Student: The target is a nonstructural protein from Microviridae: MKLILFSVRDEKVEAFLPLIQARARGEATRMFVQACTTADHQFAKAAGDYTLYELGVFDDVSGQVVSNSEPLRIMNGFEALEASKA

The starting nanobody is: QVQLVESGGGLVQAGGSLRLSCAVSGRTFSRYAMGWFRQAPGKEREFVAGISRSGGSTYVADSAKGRFTISRDNAKNSVYLQMDSLKPEDTALYYCAAALVVGETVPVEEDWYEYWGQGTQVTVSS

Folding the sequences together gives this model.
């Protein structure tokens, strides 16, 4: 199975946070939206400082990691707040 | 969690029409972009049609353009695929899928979709 690799970038510090894996981009998006809308979560405190990126794939059968040539921007925390509105 | 249940599949003559429905349960259906995918025996699952969370944007794969129409009713938590001028090559298991995306994006790649239904069989006889 291939897992998609993500990381949230702290735009203030200009560094990527620990790696995240998910089966679908929509799953990672949902997790990021949840973090941005949960009271007292670091992302929720300054949503605009955090951006979700897709970094590559991990194949859990072969053990191969293939990175994107550059991080692919998925959404910023402000976009996450907007996505949470129904 | 989101649950998807497709219905409306069946056997139809070539040139005929069929309407698929997808009932969506769970929280906040109106946040999700929705898509229809299909898988014929021995083939990879392929994108058929997609619709943005509001229904304002749609995209239909080239193989179905002009014949299939996707729509949604957010009050009824439902997505529909109207299939006209059906051909034997449209025979497949049709899946409804959901993804949380940015704005009014209509994702065409399978890797976007987190939630999937069980599929409904469409068989088009020649």
């Amino acid at each position: 199975m291939k897992l998609i690799l993500f990381s949230v970038r702290d735009e203030k510090v200009e560094a990527f946070l620990p790696l995240i894996q998910a089966r679908a981009r929509g799953e990672a998006t949902r997790m990021f939206v949840q973090a941005c809308t949960t009271a007292d979560h670091q992302f929720a405190k300054a949503a605009g400082d955090y951006t979700l990126y897709e970094l590559g794939v991990f194949d859990d059968v072969s053990g191969q990691v293939v990175s994107n040539s550059e991080p692919l921007r998925i959404m910023n925390g402000f976009e996450a707040l907007e996505a949470s509105k129904a | 969690q989101v649950q998807l249940v497709e219905s409306g599949g069946g056997l139809v003559q070539a040139g005929g029409s069929l309407r698929l429905s997808c009932a969506v349960s769970g929280r906040t259906f109106s946040r999700y972009a929705m898509g229809w995918f299909r898988q014929a025996p021995g083939k990879e699952r392929e994108f058929v049609a997609g619709i943005s969370r509001s229904g304002g944007s749609t995209y239909v794969a080239d193989s179905a353009k002009g014949r299939f129409t996707i729509s949604r009713d957010n009050a009824k938590n439902s997505v529909y695929l109207q299939m006209d001028s059906l051909k034997p090559e449209d025979t497949a298991l049709y899946y409804c899928a959901a993804a949380l995306v940015v704005g009014e994006t209509v994702p065409v790649e399978e890797d976007w979709y987190e939630y999937w239904g069980q599929g409904t069989q469409v068989t088009v006889s020649s």

Tutor: None of these binders has been made or tested; structures and outcomes alike are predictions.

Student: How would the binder mutations S30G, Y32H and R53S change engagement with the target?

Tutor: Predicted engagement weakens greatly. In CDR2, R53 hydrogen-bonds to the backbone of target A83 and K85, probably beyond serine's reach, while S30 and Y32 in CDR1 only graze the target. No reliable pose emerges, so the start remains the incumbent, the design to beat.

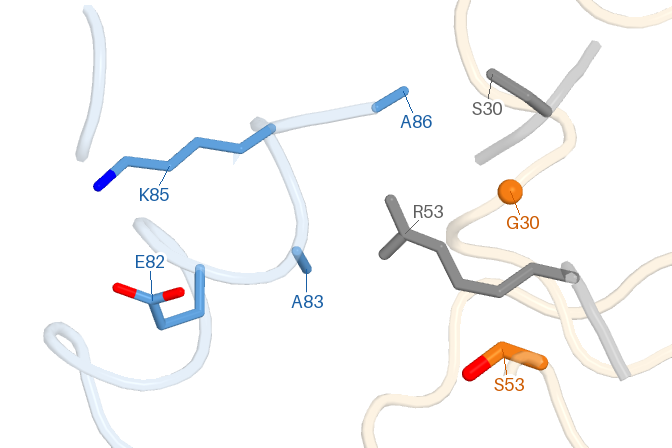
R53S and S30G near target E82, A83, K85 and A86, with old side chains gray, new ones orange and target residues blue. Only one of the repeated predictions is pictured each time, with dashes for its possible hydrogen bonds; the text counts only contacts that most of the models share.

Student: Would Y32V, E109K and Y113S make it bind any differently?

Tutor: Yes, far more weakly, by prediction. Both tyrosines are peripheral, but E109 in CDR3 forms a salt bridge with target R25. Lysine would put two positive charges together, which may explain why this variant finds no clear placement.

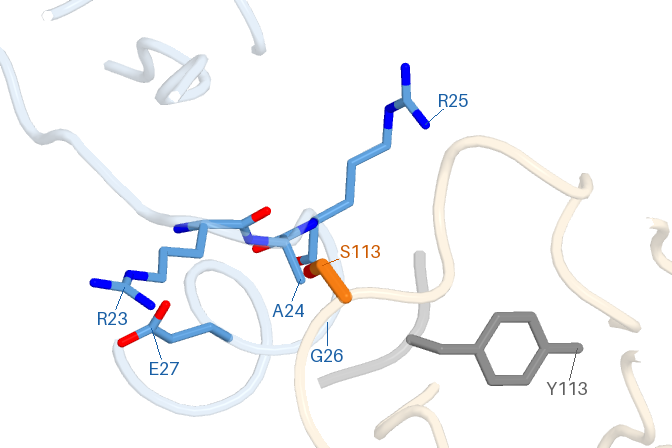
Y113S, overlaid on the earlier pose, near target R23 through E27.

Student: After E109N, E110P and W112F, does binding go down?

Tutor: Yes, predicted binding drops steeply. Asparagine lacks the charge that pairs with target R25, and phenylalanine offers less surface than W112 to lie against that arginine. Proline may also distort the loop, though without a dependable pose these are inferences.

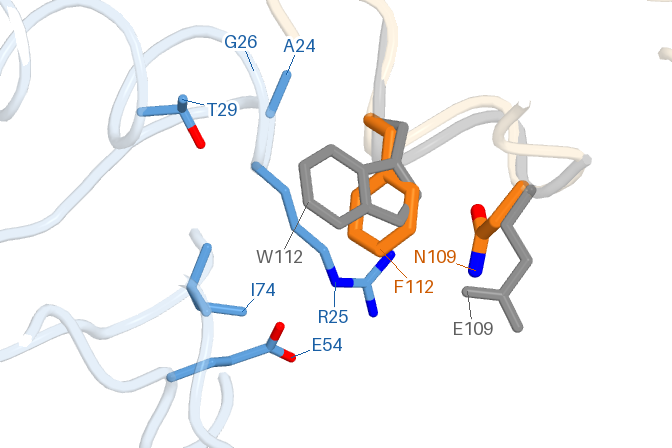
W112F and E109N, overlaid on the earlier pose, near target R25, G26 and T29.

Student: How do L100Y and Y115W affect the bound state?

Tutor: The modelled bound state is stabilised, and this becomes the incumbent. Like leucine, Y100 in CDR3 rests against target T29, R30 and V33, and its ring may cover that helix better. W115 gives up a hydrogen bond to target R30. Elsewhere, binder V102 gains target A83, while binder R31 and R53 lose contacts. Neither mutation can be credited alone.

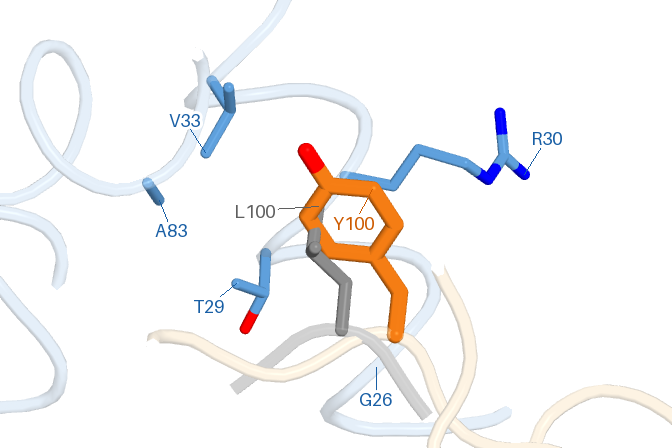
L100Y beside target T29, R30 and V33.

Student: How would V102F, E109Q, D111T and E114L change engagement?

Tutor: It is expected to weaken severely, with no trustworthy pose. Three CDR3 acids disappear: E109 and E114, which pair with target R25 and R30, and D111, which lies against target I4. Neutral replacements probably suit this arginine-rich surface poorly.

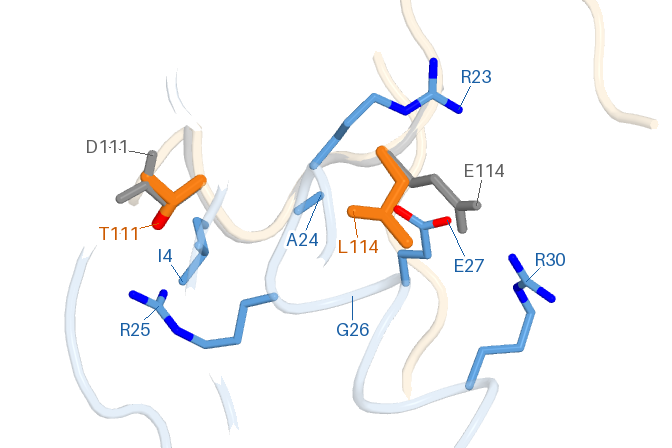
E114L and D111T, overlaid on the earlier pose, near target I4, R25, E27 and R30.

Student: Would M34R, Y100L, V102F and G103S bind differently from the incumbent?

Tutor: Yes, much more weakly in the prediction, and the pose is uncertain. Y100 on the target helix and V102 against target M75 and A83 change together. M34 makes no stable target contact, but usually points into a nanobody's core, where arginine could disturb folding.

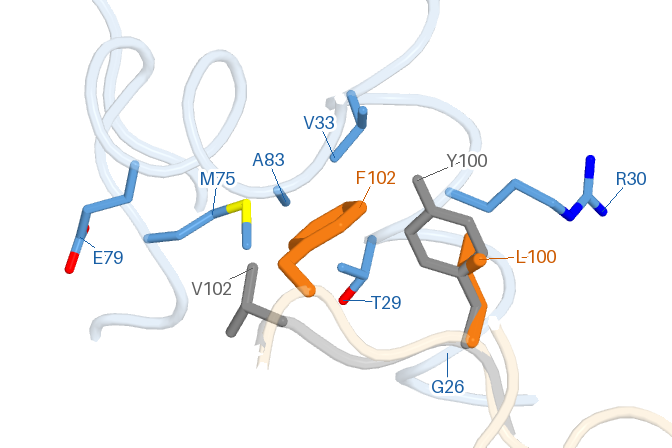
V102F and Y100L, overlaid on the earlier pose, near target R30, V33, M75 and A83.

Student: Does binding fall after R53K, V102F and E109D?

Tutor: Yes, computed binding falls sharply. R53 now only brushes the target, and aspartate keeps the charge facing target R25. That makes the extra bulk at binder position 102 a suspect, but there is no reliable structure to confirm it.

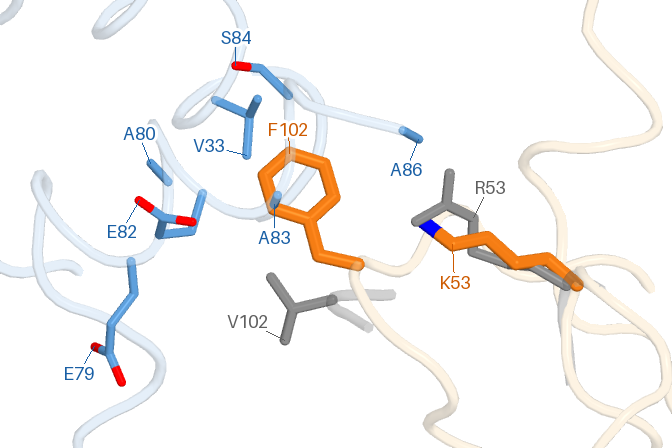
V102F and R53K, overlaid on the earlier pose, near target E82, A83 and A86.

Student: What do A99G, Y100L, V102F and G103S do to the bound state?

Tutor: They are predicted to destabilise it greatly, leaving no convincing pose. The packing residues Y100 and V102 change again. A99 and G103 hold no lasting target contact, but moving a glycine could alter how CDR3 bends.

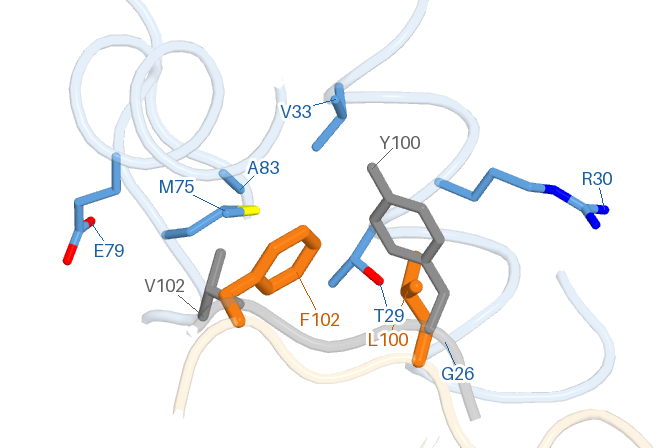
V102F and Y100L near target T29, R30, V33 and M75.

Student: How would R31E, R53K, V108T and E109D change engagement?

Tutor: Predicted engagement strengthens, and all four are carried forward. The shorter D109 keeps the salt bridge to target R25, and binder W112 gains packing against target T29. The other three positions make no steady contact, so the cause is unclear. R53K and E109D, both part of step seven, are evidently acceptable in this company.

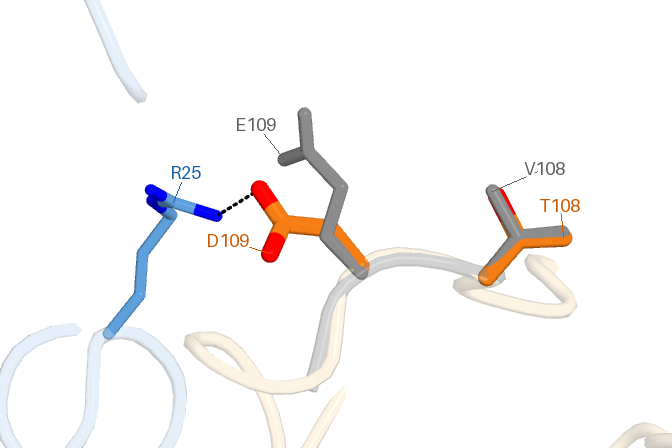
E109D and V108T with target R25.

Student: Would S57T, Y100L, V102F and V106T make any difference to binding?

Tutor: Yes, it is modelled as far weaker, with no settled pose. S57 and V106 have no regular target partners, so suspicion falls on losing the Y100 ring while enlarging V102. That pair has fared badly each time, although always alongside other mutations.

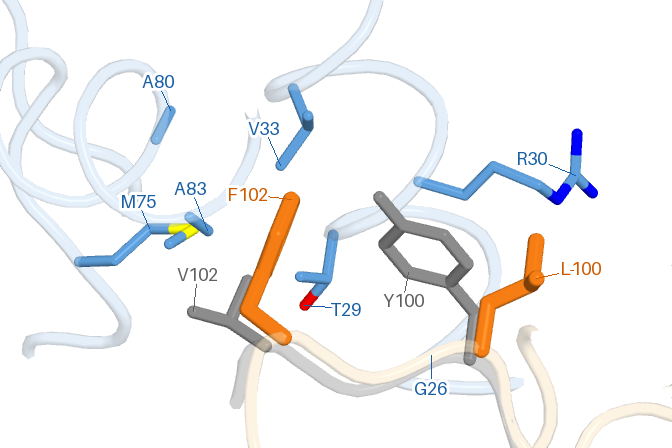
V102F and Y100L, overlaid on the earlier pose, near target V33, M75 and A83.

Student: With just V102F and G103P, does binding go down?

Tutor: Yes, a long way, according to the prediction. V102 sits against target M75 and A83, and a larger ring followed by a rigid proline might not settle there. The pose is too uncertain to tell.

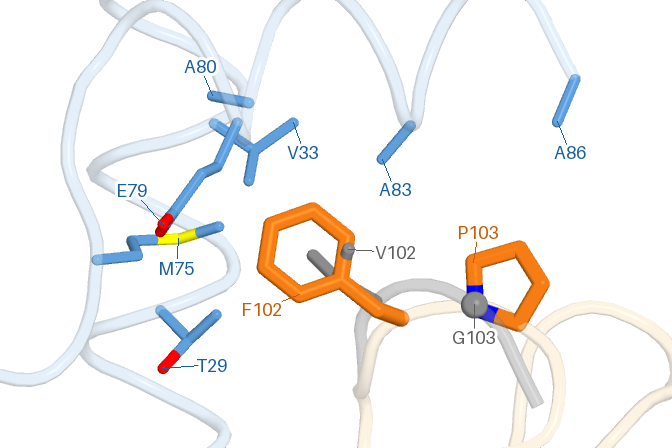
V102F and G103P, overlaid on the earlier pose, near target M75, E79 and A83.

Student: How would you characterise the impact of D109N, D111Y and Y113P on the bound state?

Tutor: The computed complex is heavily destabilised and poorly defined. D109 and D111 form salt bridges with target R25 and K2, and neither replacement is charged. Proline could also bend the backbone beside binder W112, which hydrogen-bonds to target G26.

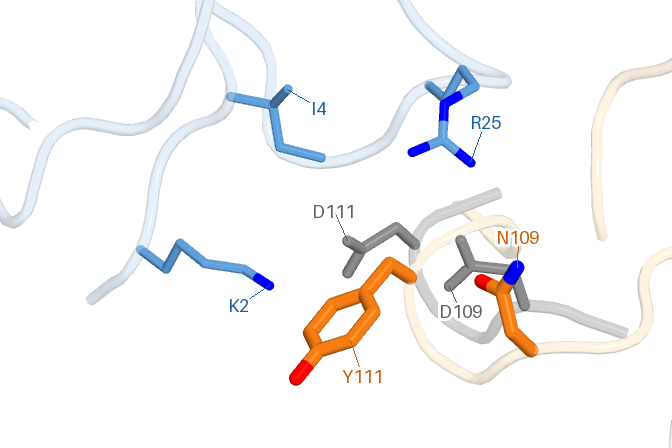
D111Y and D109N, overlaid on the earlier pose, near target K2, I4 and R25.

Student: What would D111Y and W112F do to engagement?

Tutor: They weaken it drastically in the model, leaving no credible pose. D111 and W112 make backbone-to-backbone hydrogen bonds with target R25 and G26. Their side chains may hold that segment in register, D111 by pairing with target K2 and W112 by covering target R25, G26 and T29.

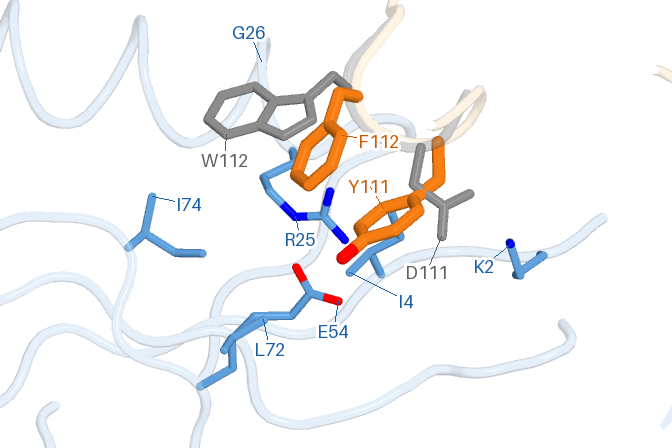
D111Y and W112F, overlaid on the earlier pose, near target K2, I4, R25 and G26.

Student: Would V102F, G103P and T105R bind any differently from the incumbent?

Tutor: Yes, more strongly, as predicted, making this the new incumbent. F102 keeps valine's contacts with target M75 and A83 and adds target E82, while binder W112 loses target T29. Only T105R separates this from step eleven, so it makes the difference in this setting. Yet R105 has no steady target contact, so the contacts don't explain the rescue; an effect on loop shape is one possibility.

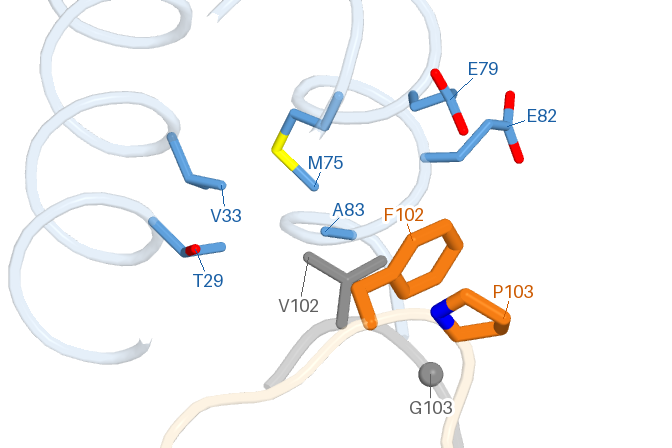
V102F and G103P near target M75, E82 and A83.

Student: After Y100V and F102T, does binding drop?

Tutor: Yes, predicted binding drops greatly. V100 still touches target R30 but loses target T29 and V33, and T102 holds none of phenylalanine's contacts. Although W112 regains target T29, these short side chains seem unable to fill the two patches.

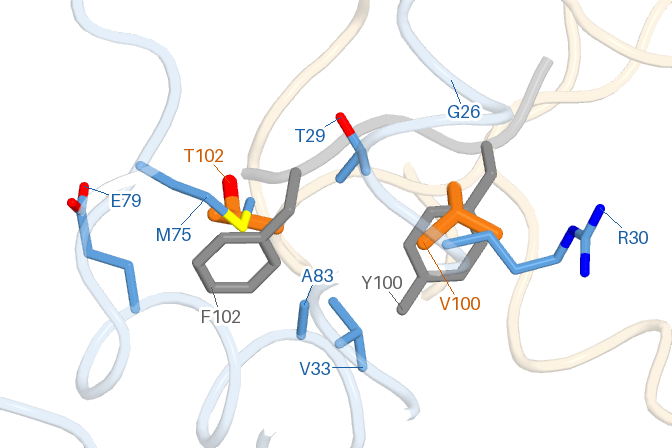
Y100V and F102T near target T29, R30, V33, M75 and A83.

Student: How does the bound state respond to Y100Q, D109H, D111Q and W112Y?

Tutor: It is predicted to be far less stable, with no dependable placement. The acids serving target R25 and K2 go, along with the ring at binder position 100, and the aromatic at 112 shrinks. Any of these could contribute.

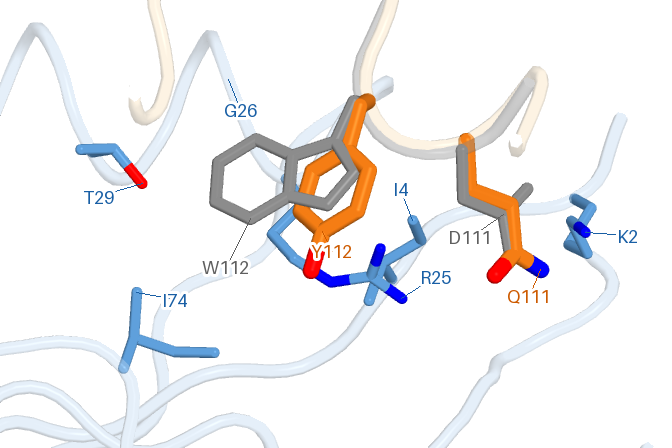
W112Y and D111Q, overlaid on the earlier pose, near target K2, I4, R25 and G26.

Student: How would Y32W, F102T and D109S change engagement?

Tutor: Modelled engagement is much weaker. T102 only skims target M75 and A83, and S109 grazes target R25 where aspartate forms a salt bridge. W32, like the tyrosine, hardly reaches target R30, so it seems to offer no compensation.

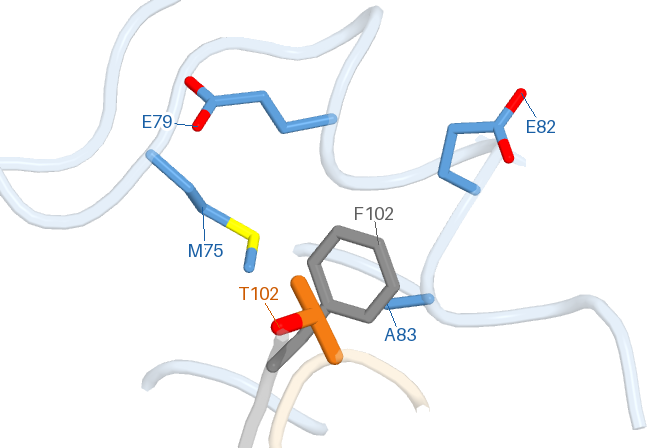
F102T near target M75, E79, E82 and A83.

Student: Would Y100L, D109E and W115Y leave binding any different?

Tutor: Yes, it is computed to be far weaker, without a reliable pose. Y100 covers the target helix, D109 pairs with target R25, and W115 is marginal. All three mutations restore starting residues that make contacts in the original design, so the remodelled loop may have different needs.

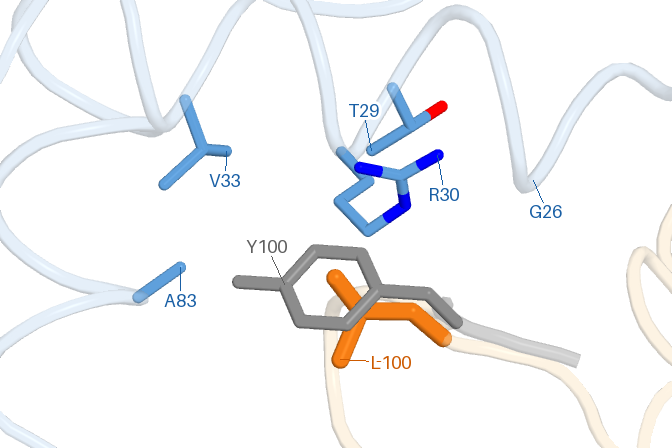
Y100L near target T29, R30 and V33.

Student: Which design comes out best overall?

Tutor: The one from step fourteen, carrying R31E, R53K, L100Y, V102F, G103P, T105R, V108T, E109D and Y115W. It is predicted to bind far better than the start, with a confidently modelled interface: QVQLVESGGGLVQAGGSLRLSCAVSGRTFSEYAMGWFRQAPGKEREFVAGISKSGGSTYVADSAKGRFTISRDNAKNSVYLQMDSLKPEDTALYYCAAAYVFPERVPTDEDWYEWWGQGTQVTVSS

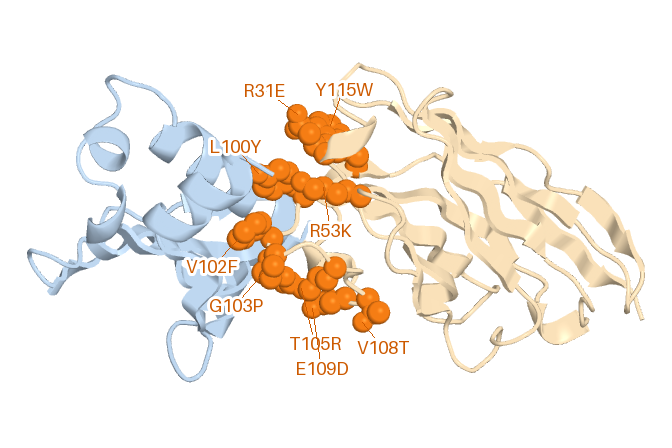
The final complex, with the target pale blue, the binder pale orange and side chains that differ from the start as orange spheres.

Student: So what does this target want from a binder?

Tutor: The predictions favor a CDR3 combining aromatics and acids. Y100 covers target T29, R30 and V33; F102 covers target M75, E82 and A83; and W112 lies against target R25 and G26. D109, D111 and E114 pair with target R25, K2 and R30 respectively, though E114 also sits near the like-charged target E27. Backbone hydrogen bonds from D111 and W112 complete the interface.

They disfavor combinations that remove those acids or shrink those rings, although no step changes a residue alone. Context matters too: F102 appears in an improvement only alongside P103 and R105, so the predictions favor keeping those three together.